Target, an SDR family oxidoreductase from Streptomyces (possibly one domain of it): MSMLITGAGGGIGRAVVELAVERGYSVIAHDLKPESLADLRGVETITGDLTSKDHLGLLGRRVADEPLEAVVASHGIAGAVALADVDERRSRAILAINASTVPALFEAVREPLTRSHGTYVAVSSQASLRAERENAVYCASKWAVTGWVRAMAAGQAEGPTVRALCPGRTETPLFVAATEAIAAAQGQTVEAYNKDIYDLIPLRRFATTRETASLALYLATQPRGAAPTVVANSGGEVPF

Starting binder, a 73-residue minibinder: KLKLKYEIKVSEDDPDYELLKSFPQAVKALLEIENEDLALALVEELKEFYEENMRAMGIDPDDVLDYEVVPED

Predicted structure:
């Protein structure tokens, strides 16, 4: 059985690839740029822009005959910024990449997923479950994704199972680098800075990429009635 | 400041309600942006996302959702 994973060069996506390979899946790893996938071993790689209709067509043709058990759509870009500093070009990119690509990719892969009684997992965010002021465009994009997932699950008697994972704060390389930079700018150790954030999380730590990826893979492989449509792993920061 | 007025014209039991319910939440997030012209432009782009997905589901957007962004007084 095959699995397509987008955003496979990112922290969560890479961990999903690693876990799927460990479990014996044939993995097709997708990201925008070849260098993001260069060190992945034992998987097929495809690169391109998911906002391109031509690229979605190519990707759909590549998987058309696959025994495609699951797709994990973990691609996306971050956009936290002060409300006064929101930029038009970046904002439109966030909406296109985080939101518009999710239904579009689903349509490109729907037929092989349907044939396999497979699952489409969209990686959304806890930001789709609770408002975050300095993350306005990102929140909007993730509300749109989670809303689309809920509508698909509620309205589909046939076709693939559609689910959303809503991660909380997860220790990806990008997240770690960002917190290191912020701590340094404030004259704090990373440990001191992280303690302030930990106080917001009942679990008192960030999720690991492996914890979040394990949940994504669970959602991707459970029969339609065996798992919830929308699942959060916020460590209790968002009680969902 | 801007605020959203809206009406979802399908019942809560309709499968489409969940997609339509998320639209006000997404718009409210965008309306927090200080640059009002940009916020409105992004709401139009978000509207395009919702309308495209409604049409893919066989739904005429005009039959299911009315909304208006107005000044908050």
């Amino acid at each position: 059985m095959s699995m397509l994973i987008t955003g496979a060069g990112g922290g969560i996506g890479r961990a999903v690839v690693e876990l799927a390979v460990e479990r014996g899946y044939s993995v097709i790893a997708h990201d925008l740029k070849p260098e993001s996938l260069a060190d992945l071993r034992g998987v097929e790689t495809i690169t391109g822009d998911l906002t391109s209709k031509d690229h979605l067509g190519l990707l759909g043709r590549r998987v058309a005959d696959e025994p495609l058990e699951a797709v994990v759509a973990s691609h996306g870009i971050a956009g936290a910024v002060a409300l006064a500093d929101v930029d038009e070009r970046r904002s439109r990119a966030i909406l296109a990449i985080n939101a518009s690509t999710v239904p579009a990719l689903f349509e490109a892969v729907r037929e092989p997923l349907t044939r396999s009684h497979g699952t489409y997992v969209a990686v959304s965010s806890q930001a789709s479950l609770r408002a975050e002021r300095e993350n306005a465009v990102y929140c909007a994009s993730k509300w749109a994704v989670t809303g689309w997932v809920r509508a698909m699950a509620a309205g589909q008697a046939e076709g693939p199972t559609v689910r959303a994972l809503c991660p909380g704060r997860t220790e990806t390389p990008l997240f770690v680098a960002a917190t290191e930079a912020i701590a340094a700018a404030q004259g704090q150790t990373v440990e001191a800075y992280n303690k302030d954030i930990y106080d917001l999380i009942p679990l008192r730590r960030f999720a690991t990429t492996r914890e979040t990826a394990s949940l994504a893979l669970y959602l991707a492989t459970q029969p339609r009635g065996a798992a919830p449509t929308v699942v959060a792993n916020s460590g209790g920061e968002v009680p969902f | 400041k801007l605020k959203l007025k809206y009406e979802i014209k399908v019942s809560e039991d309709d499968p489409d309600y969940e997609l339509l319910k998320s639209f006000p939440q997404a718009v409210k997030a965008l309306l927090e942006i200080e640059n009002e012209d940009l916020a409105l432009a992004l709401v139009e782009e978000l509207k395009e996302f919702y309308e495209e997905n409604m049409r893919a589901m066989g739904i005429d957007p005009d039959d299911v959702l009315d909304y208006e962004v107005v000044p908050e007084d």

Every structure and every outcome here is computed by a structure prediction model; nothing has been measured in an assay, so whether any design really binds is unknown.

The site on the target is built mainly from two helical stretches, E88 to P103 and A136 to G155, with loop residues L83 to D87 and E132 to N135 at one edge. Much of it is small and nonpolar: A99, A140, A144, A151. Two tryptophans, W143 and W148, add aromatic surface, and charge sits at D87, E88, R92, E132, R133 and R150. The binder covers this with two helices, helix 1 (P15 to E32) and helix 2 (from L38), joined by a loop holding I33 and E34. The starting design is the first reference. Each new design changes the current reference and replaces it only if it is predicted to be better.

## A26→K, L30→V, E34→D

A26 and L30 lie on the binder's helix 1 and E34 in the loop after it. What happens when they become lysine, valine and aspartate together?

The design is predicted to be severely damaging, and the reference stays. In the reference, A26 rests on the target's A140, L30 covers V137 and A140, and E34 pairs backbone to backbone with L83. The model finds no placement of the new design that can be trusted, so its contacts can't be compared. One likely contributor is K26, which brings a long, charged chain to a spot where alanine meets alanine, but the three replacements are not separated.

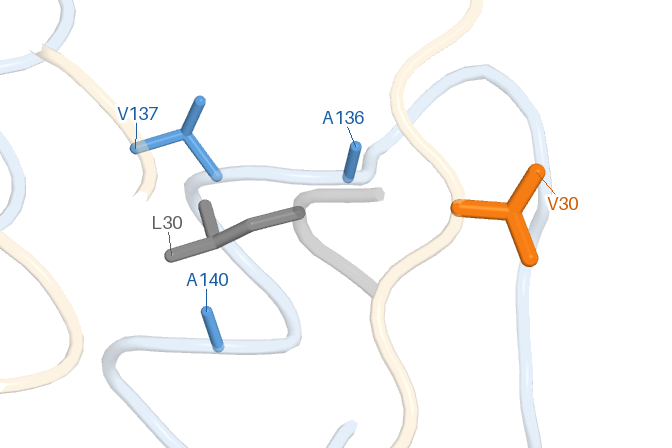
L30→V on the binder, laid onto the earlier design's pose, near A136, V137 and A140; the old side chain is gray, the new one orange and the target's residues blue. In every panel, a dashed line is a polar contact in that particular model; the description keeps to bonds found in a majority of the models.

## Y50→F

Y50 sits on helix 2 of the binder. Does it need its hydroxyl?

The replacement is expected to be tolerated, with no real change in either direction, so the reference is kept. Y50 packs against the target's A144, and F50 does the same. Nearby, the binder's N53 loses its contact with P103. The likely reading is that the aromatic ring does most of the work here, since removing the polar group costs so little.

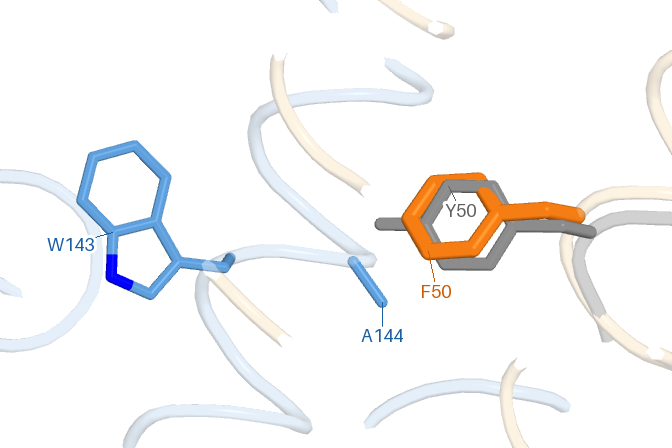
Y50→F on the binder, with W143 and A144 of the target.

## E18→Q, L38→E, N53→F

This design alters E18 on helix 1 and L38 and N53 on helix 2. Can the site accept a neutral residue, a new acid and a new aromatic ring at these places?

The three together are computed to be highly unfavorable, and the reference is unchanged. E18 forms a salt bridge with the target's R150, L38 packs on V86, D87 and E88, and N53 touches P103 and W148. Again no reliable pose emerges for the new design. A plausible problem is E38, an acid placed beside the target's own acids, D87 and E88. The loss of charge at E18 may also matter, and the combination cannot say which weighs more.

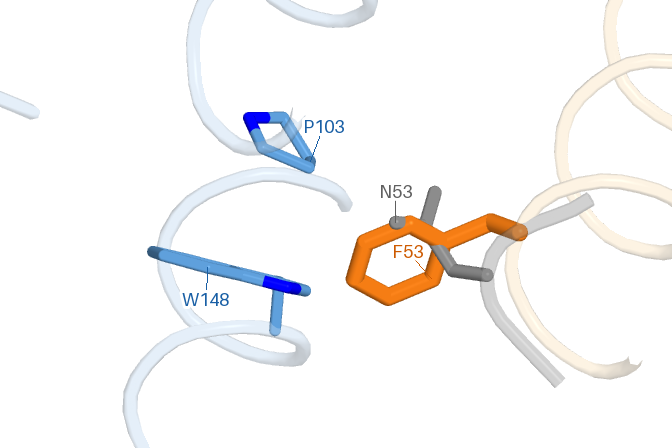
N53→F on the binder, laid onto the earlier design's pose, with P103 and W148 of the target.

## Q25→E

Q25 is on helix 1 and changes here alone. What does swapping a neutral amide for an acid of similar size do?

The predicted effect is negative, clearly so, and the design is not carried forward. Q25 packs on the target's W143; E25 leaves it and makes only slight contact with A131. The whole pose shifts. The binder's S22 and F23 pick up W143, but L19 loses A151 and A26 loses A140, while A29 moves from A140 to A136. Because only charge separates the two side chains to any great extent, the inference is that a negative group is poorly suited to the tryptophan's surface.

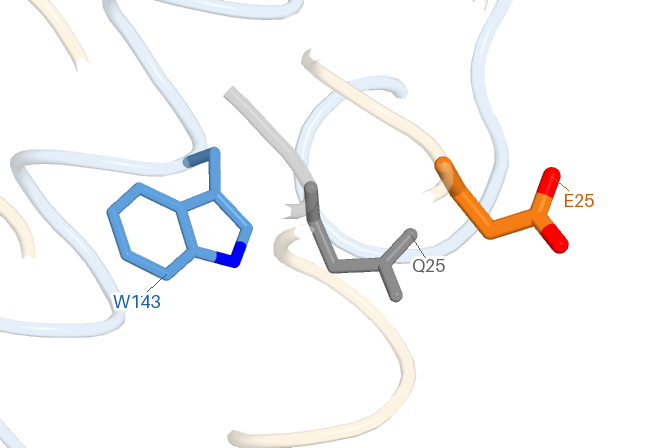
Q25→E on the binder, with W143 of the target.

## Q25→K, A29→V, L46→K

Now Q25 becomes a base, A29 on the same helix gains bulk, and L46 on helix 2 also turns to lysine. Is positive charge any easier to place?

The design is predicted to destabilize the complex strongly, so the reference remains. Q25 meets W143, A29 meets A140, and L46 only grazes A140 and A144. No dependable pose is available for comparison. Two added charges facing a largely nonpolar patch are a reasonable suspect, though valine at position 29 changes at the same time and cannot be cleared.

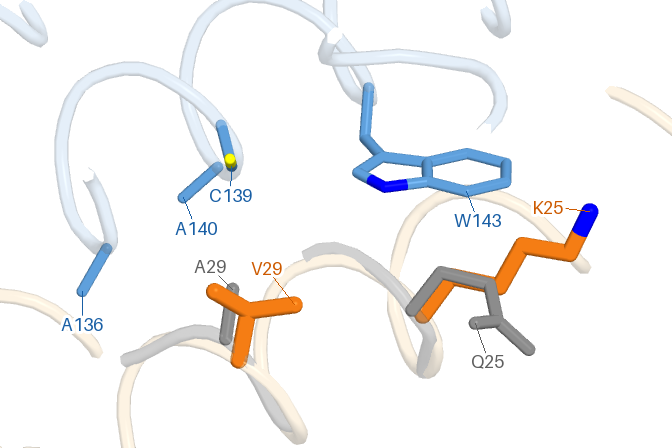
A29→V and Q25→K on the binder, laid onto the earlier design's pose, with A136, C139, A140 and W143 of the target.

## L19→T, E32→L, F49→M

Three side chains change character: L19 and E32 on helix 1, and F49 on helix 2. Which contacts survive?

This combination is expected to hurt badly, and the reference holds. Oddly, two positions keep their partners and add one: T19 touches R150 as well as A151, and L32 touches R133 as well as L83. The loss is at position 49. F49 reaches A99, S100, P103 and A144 on the target, while M49 keeps only A99 and S100. Losing the broad aromatic ring is the clearest explanation in the contacts, but not an isolated one.

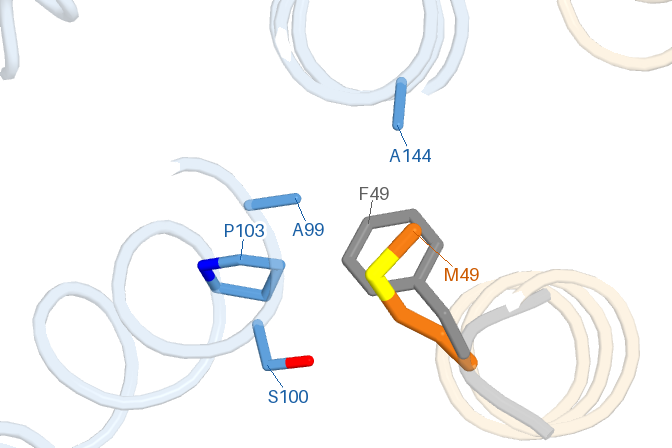
F49→M on the binder, with A99, S100, P103 and A144 of the target.

## A26→G

A26, on helix 1, loses its only side-chain carbon. Is that a cost or a gain?

The replacement is computed to be favorable, and this design becomes the new reference. The direct contact weakens: A26 packs on the target's A140, whereas G26 only skims A140 and W143. Elsewhere, the binder's L19 adds G147, and A29 trades A140 for A136. The smaller residue may let its neighbors settle differently, but these modest exchanges do not fully account for the gain.

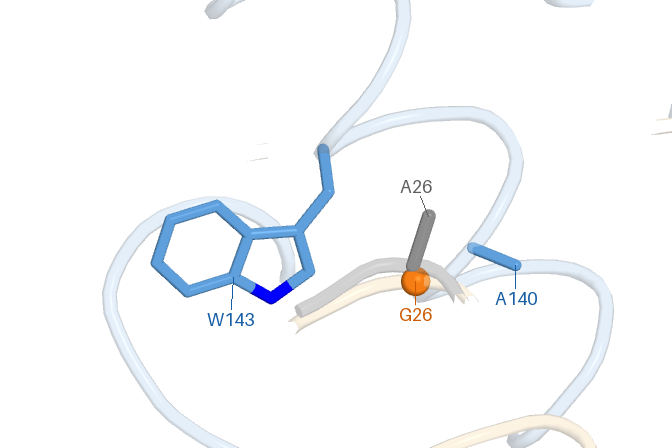
A26→G on the binder, with A140 and W143 of the target.

## E18→D, E45→K, L46→N

E18 on helix 1 is shortened, E45 on helix 2 reverses its charge, and its neighbor L46 becomes polar. How does the charged rim respond?

The predicted effect is strongly negative, leaving the reference in place. E18 bridges to the target's R150 and E45 to R92, while L46 lightly touches L95, A140 and A144. The new design has no pose firm enough to read. K45 would set a positive charge against the positive R92, which is a likely source of trouble, though all three replacements arrive together.

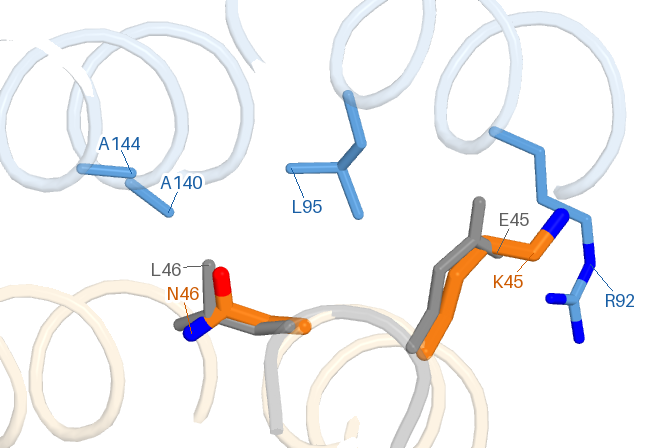
E45→K and L46→N on the binder, laid onto the earlier design's pose, with R92, L95, A140 and A144 of the target.

## L4→I, L19→F, E32→Q

L4 lies in the binder's first strand, away from the target; L19 and E32 are on helix 1. What do a subtle swap, a larger ring and a neutralized acid add up to?

Together they are predicted to be advantageous, and the design is the new reference. L19 packs on the target's G147 and A151, and F19 keeps both and adds W148. Q32 stays on L83, as E32 does. There are small losses, of E45's packing on R92 and M57's on M152. An aromatic ring meeting a tryptophan is a sensible reason for the gain, but the other two replacements may share in it.

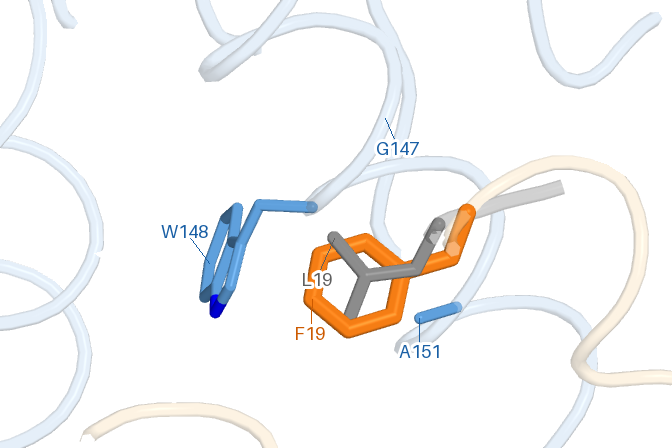
L19→F on the binder, with G147, W148 and A151 of the target.

## I33→L, E34→Q, L38→Y

These replacements cluster where the loop runs into helix 2. Can this corner be rebuilt with similar or larger side chains?

The design is computed to be unfavorable, and it is set aside. L33 keeps I33's contacts with the target's V86 and A136. Q34 still packs on L83 and A84, but the backbone pairing with L83 is gone. Y38 holds E88 and gives up V86. The missing backbone hydrogen bond and the lost nonpolar contact both fit the result, and nothing here separates them.

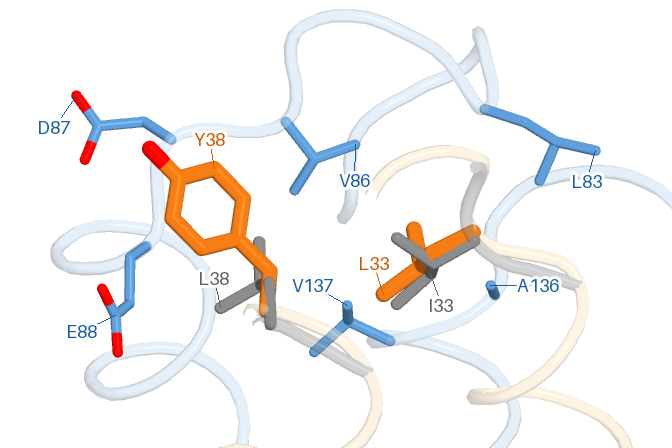
L38→Y and I33→L on the binder, with L83, V86, D87, E88, A136 and V137 of the target.

## D16→S, L20→A, A29→S

All three positions are on helix 1, but only A29 faces the target. What can one small hydroxyl contribute there?

The combination is expected to help, and it becomes the new reference. S29 keeps A29's packing on the target's A136 and adds a side-chain hydrogen bond to that residue's backbone. P15 gains G155, E18 gains A151 and M57 gains M152, while F19 lets go of G147. The new hydrogen bond is the most direct explanation. Still, D16 and L20 change too, and their part, without target contacts, stays unknown.

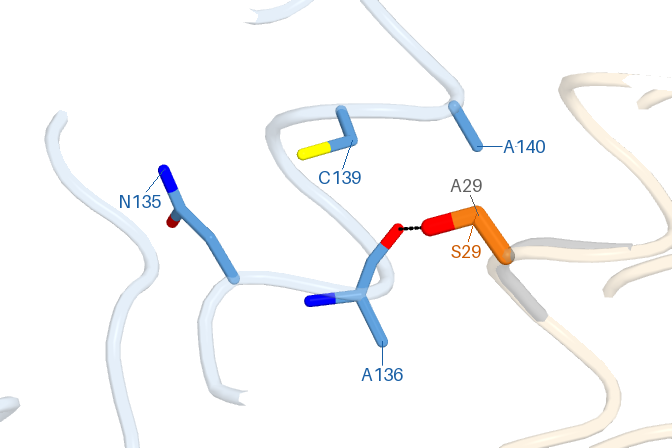
A29→S on the binder, with N135, A136, C139 and A140 of the target.

## Q25→I, S29→A, N53→Y

Here Q25 becomes nonpolar, S29 returns to alanine, and N53 on helix 2 takes on a ring. Does the interface keep its grip?

The predicted effect is negative, so the reference stands. I25 still packs on the target's W143. A29 remains on A136 but has no hydrogen bond to its backbone, Y53 keeps P103 and loses W148, and the binder's I33 drops A136. The lost hydrogen bond is consistent with the decline, as is the lost tryptophan contact; their shares are unresolved.

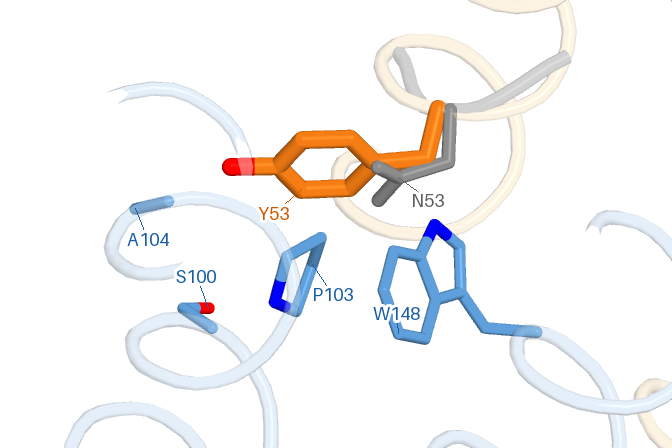
N53→Y on the binder, with S100, P103, A104 and W148 of the target.

## E18→Q, L38→S, F49→W

E18 loses its charge, L38 shrinks to a polar residue, and F49 grows into a larger aromatic. Can new hydrogen bonds pay for the exchange?

The three are predicted to be damaging, and the reference is retained. Q18 hydrogen-bonds to the target's R150 but leaves A151. W49 keeps every F49 contact and adds a hydrogen bond to S100, and F19 and M57 each gain a contact. S38, however, bonds to E88 and loses V86 and D87. The reduced nonpolar cover at position 38 is the likeliest cost visible, though the design does not isolate it.

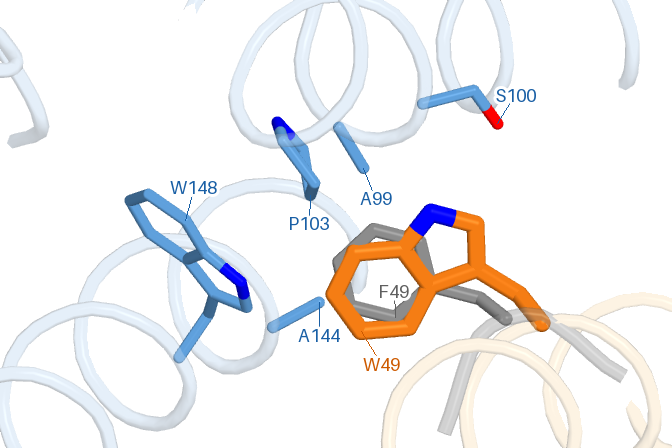
F49→W on the binder, with A99, S100, P103, A144 and W148 of the target.

## F19→Y, Q32→F, L46→Y

Three aromatic residues enter, two on helix 1 and one on helix 2. Is more ring surface better?

The design is computed to be very unfavorable and is dropped. Many contacts actually grow: Y19 adds G147, Y46 packs on L95, A140 and A144 and hydrogen-bonds to the backbone, and E18 forms a salt bridge with R150. But F32 cannot make Q32's side-chain hydrogen bond to the backbone of E132, and S29 loses its bond to A136. A nonpolar ring beside charged E132 and R133 may be a poor match, yet the contacts alone do not explain so large a drop.

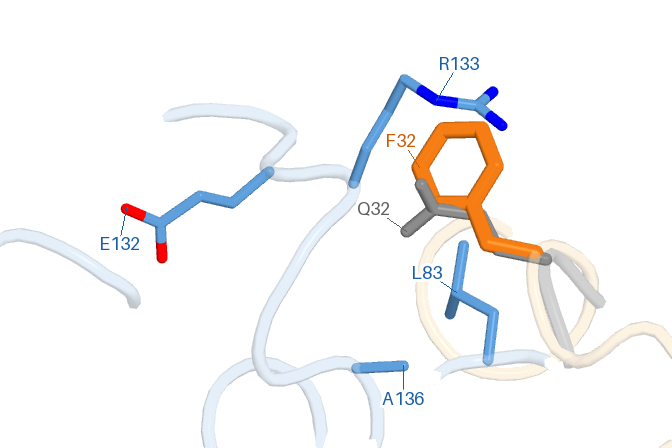
Q32→F on the binder, with L83, E132, R133 and A136 of the target.

## F19→Y, G26→A, Q32→E

All three positions are on helix 1, and two of them return to their starting residues. Does the balance shift?

Almost not at all: the design is predicted to be tolerated, about level with the reference, which is kept. Y19 holds the target's A151 but loses W148. A26 packs on A140, and S29 gains A140 too. E32 stays on L83 while giving up R133 and the hydrogen bond to E132. Gains and losses may simply offset one another, and no single replacement can be judged from the total.

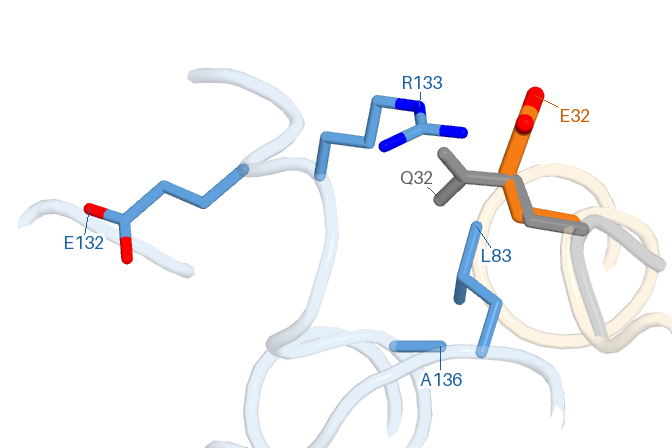
Q32→E on the binder, with L83, E132, R133 and A136 of the target.

## The best design and what the site asks for

The best design is the one that brings in D16→S, L20→A and A29→S, on top of A26→G and the trio L4→I, L19→F and E32→Q. It is predicted to be far better than the starting design.

Final binder: KLKIKYEIKVSEDDPSYEFAKSFPQGVKSLLQIENEDLALALVEELKEFYEENMRAMGIDPDDVLDYEVVPED

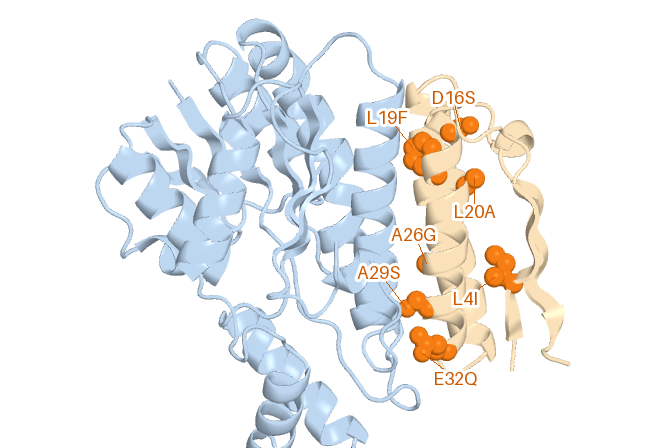
The whole final complex, with the target in pale blue, the binder in pale orange, and the side chains that differ from the start as orange spheres.

What do the predictions favor against this target? Along helix 1, they favor small residues where the helix meets A136 and A140. Glycine at position 26 is the one gain seen in isolation, and serine at 29 can bond to A136's backbone. Lysine at 26 and valine at 29 appear only in designs that fail badly. Position 25 suits a neutral, polar glutamine against W143; glutamate there is harmful by itself. Position 19 favors a large nonpolar side chain, with phenylalanine reaching W148. At 32, glutamine fits beside L83, E132 and R133, while leucine and phenylalanine occur only in heavily losing combinations.

Along helix 2, leucine at 38 covers V86 beside two acids, and glutamate, tyrosine and serine all come with losses. Phenylalanine at 49 fills the patch from A99 to A144. An aromatic ring is enough at 50, and asparagine at 53 serves P103 and W148. Acids belong opposite the target's arginines, at 18 for R150 and 45 for R92.

The things to avoid are acids near D87 and E88, lysine facing R92 or the alanine-rich surface, and the loss of the backbone pairing between the binder's E34 and the target's L83. Extra contacts are no guarantee of a better prediction. Apart from positions 25, 26 and 50, these lessons rest on replacements made in groups, so they are leanings to test one at a time.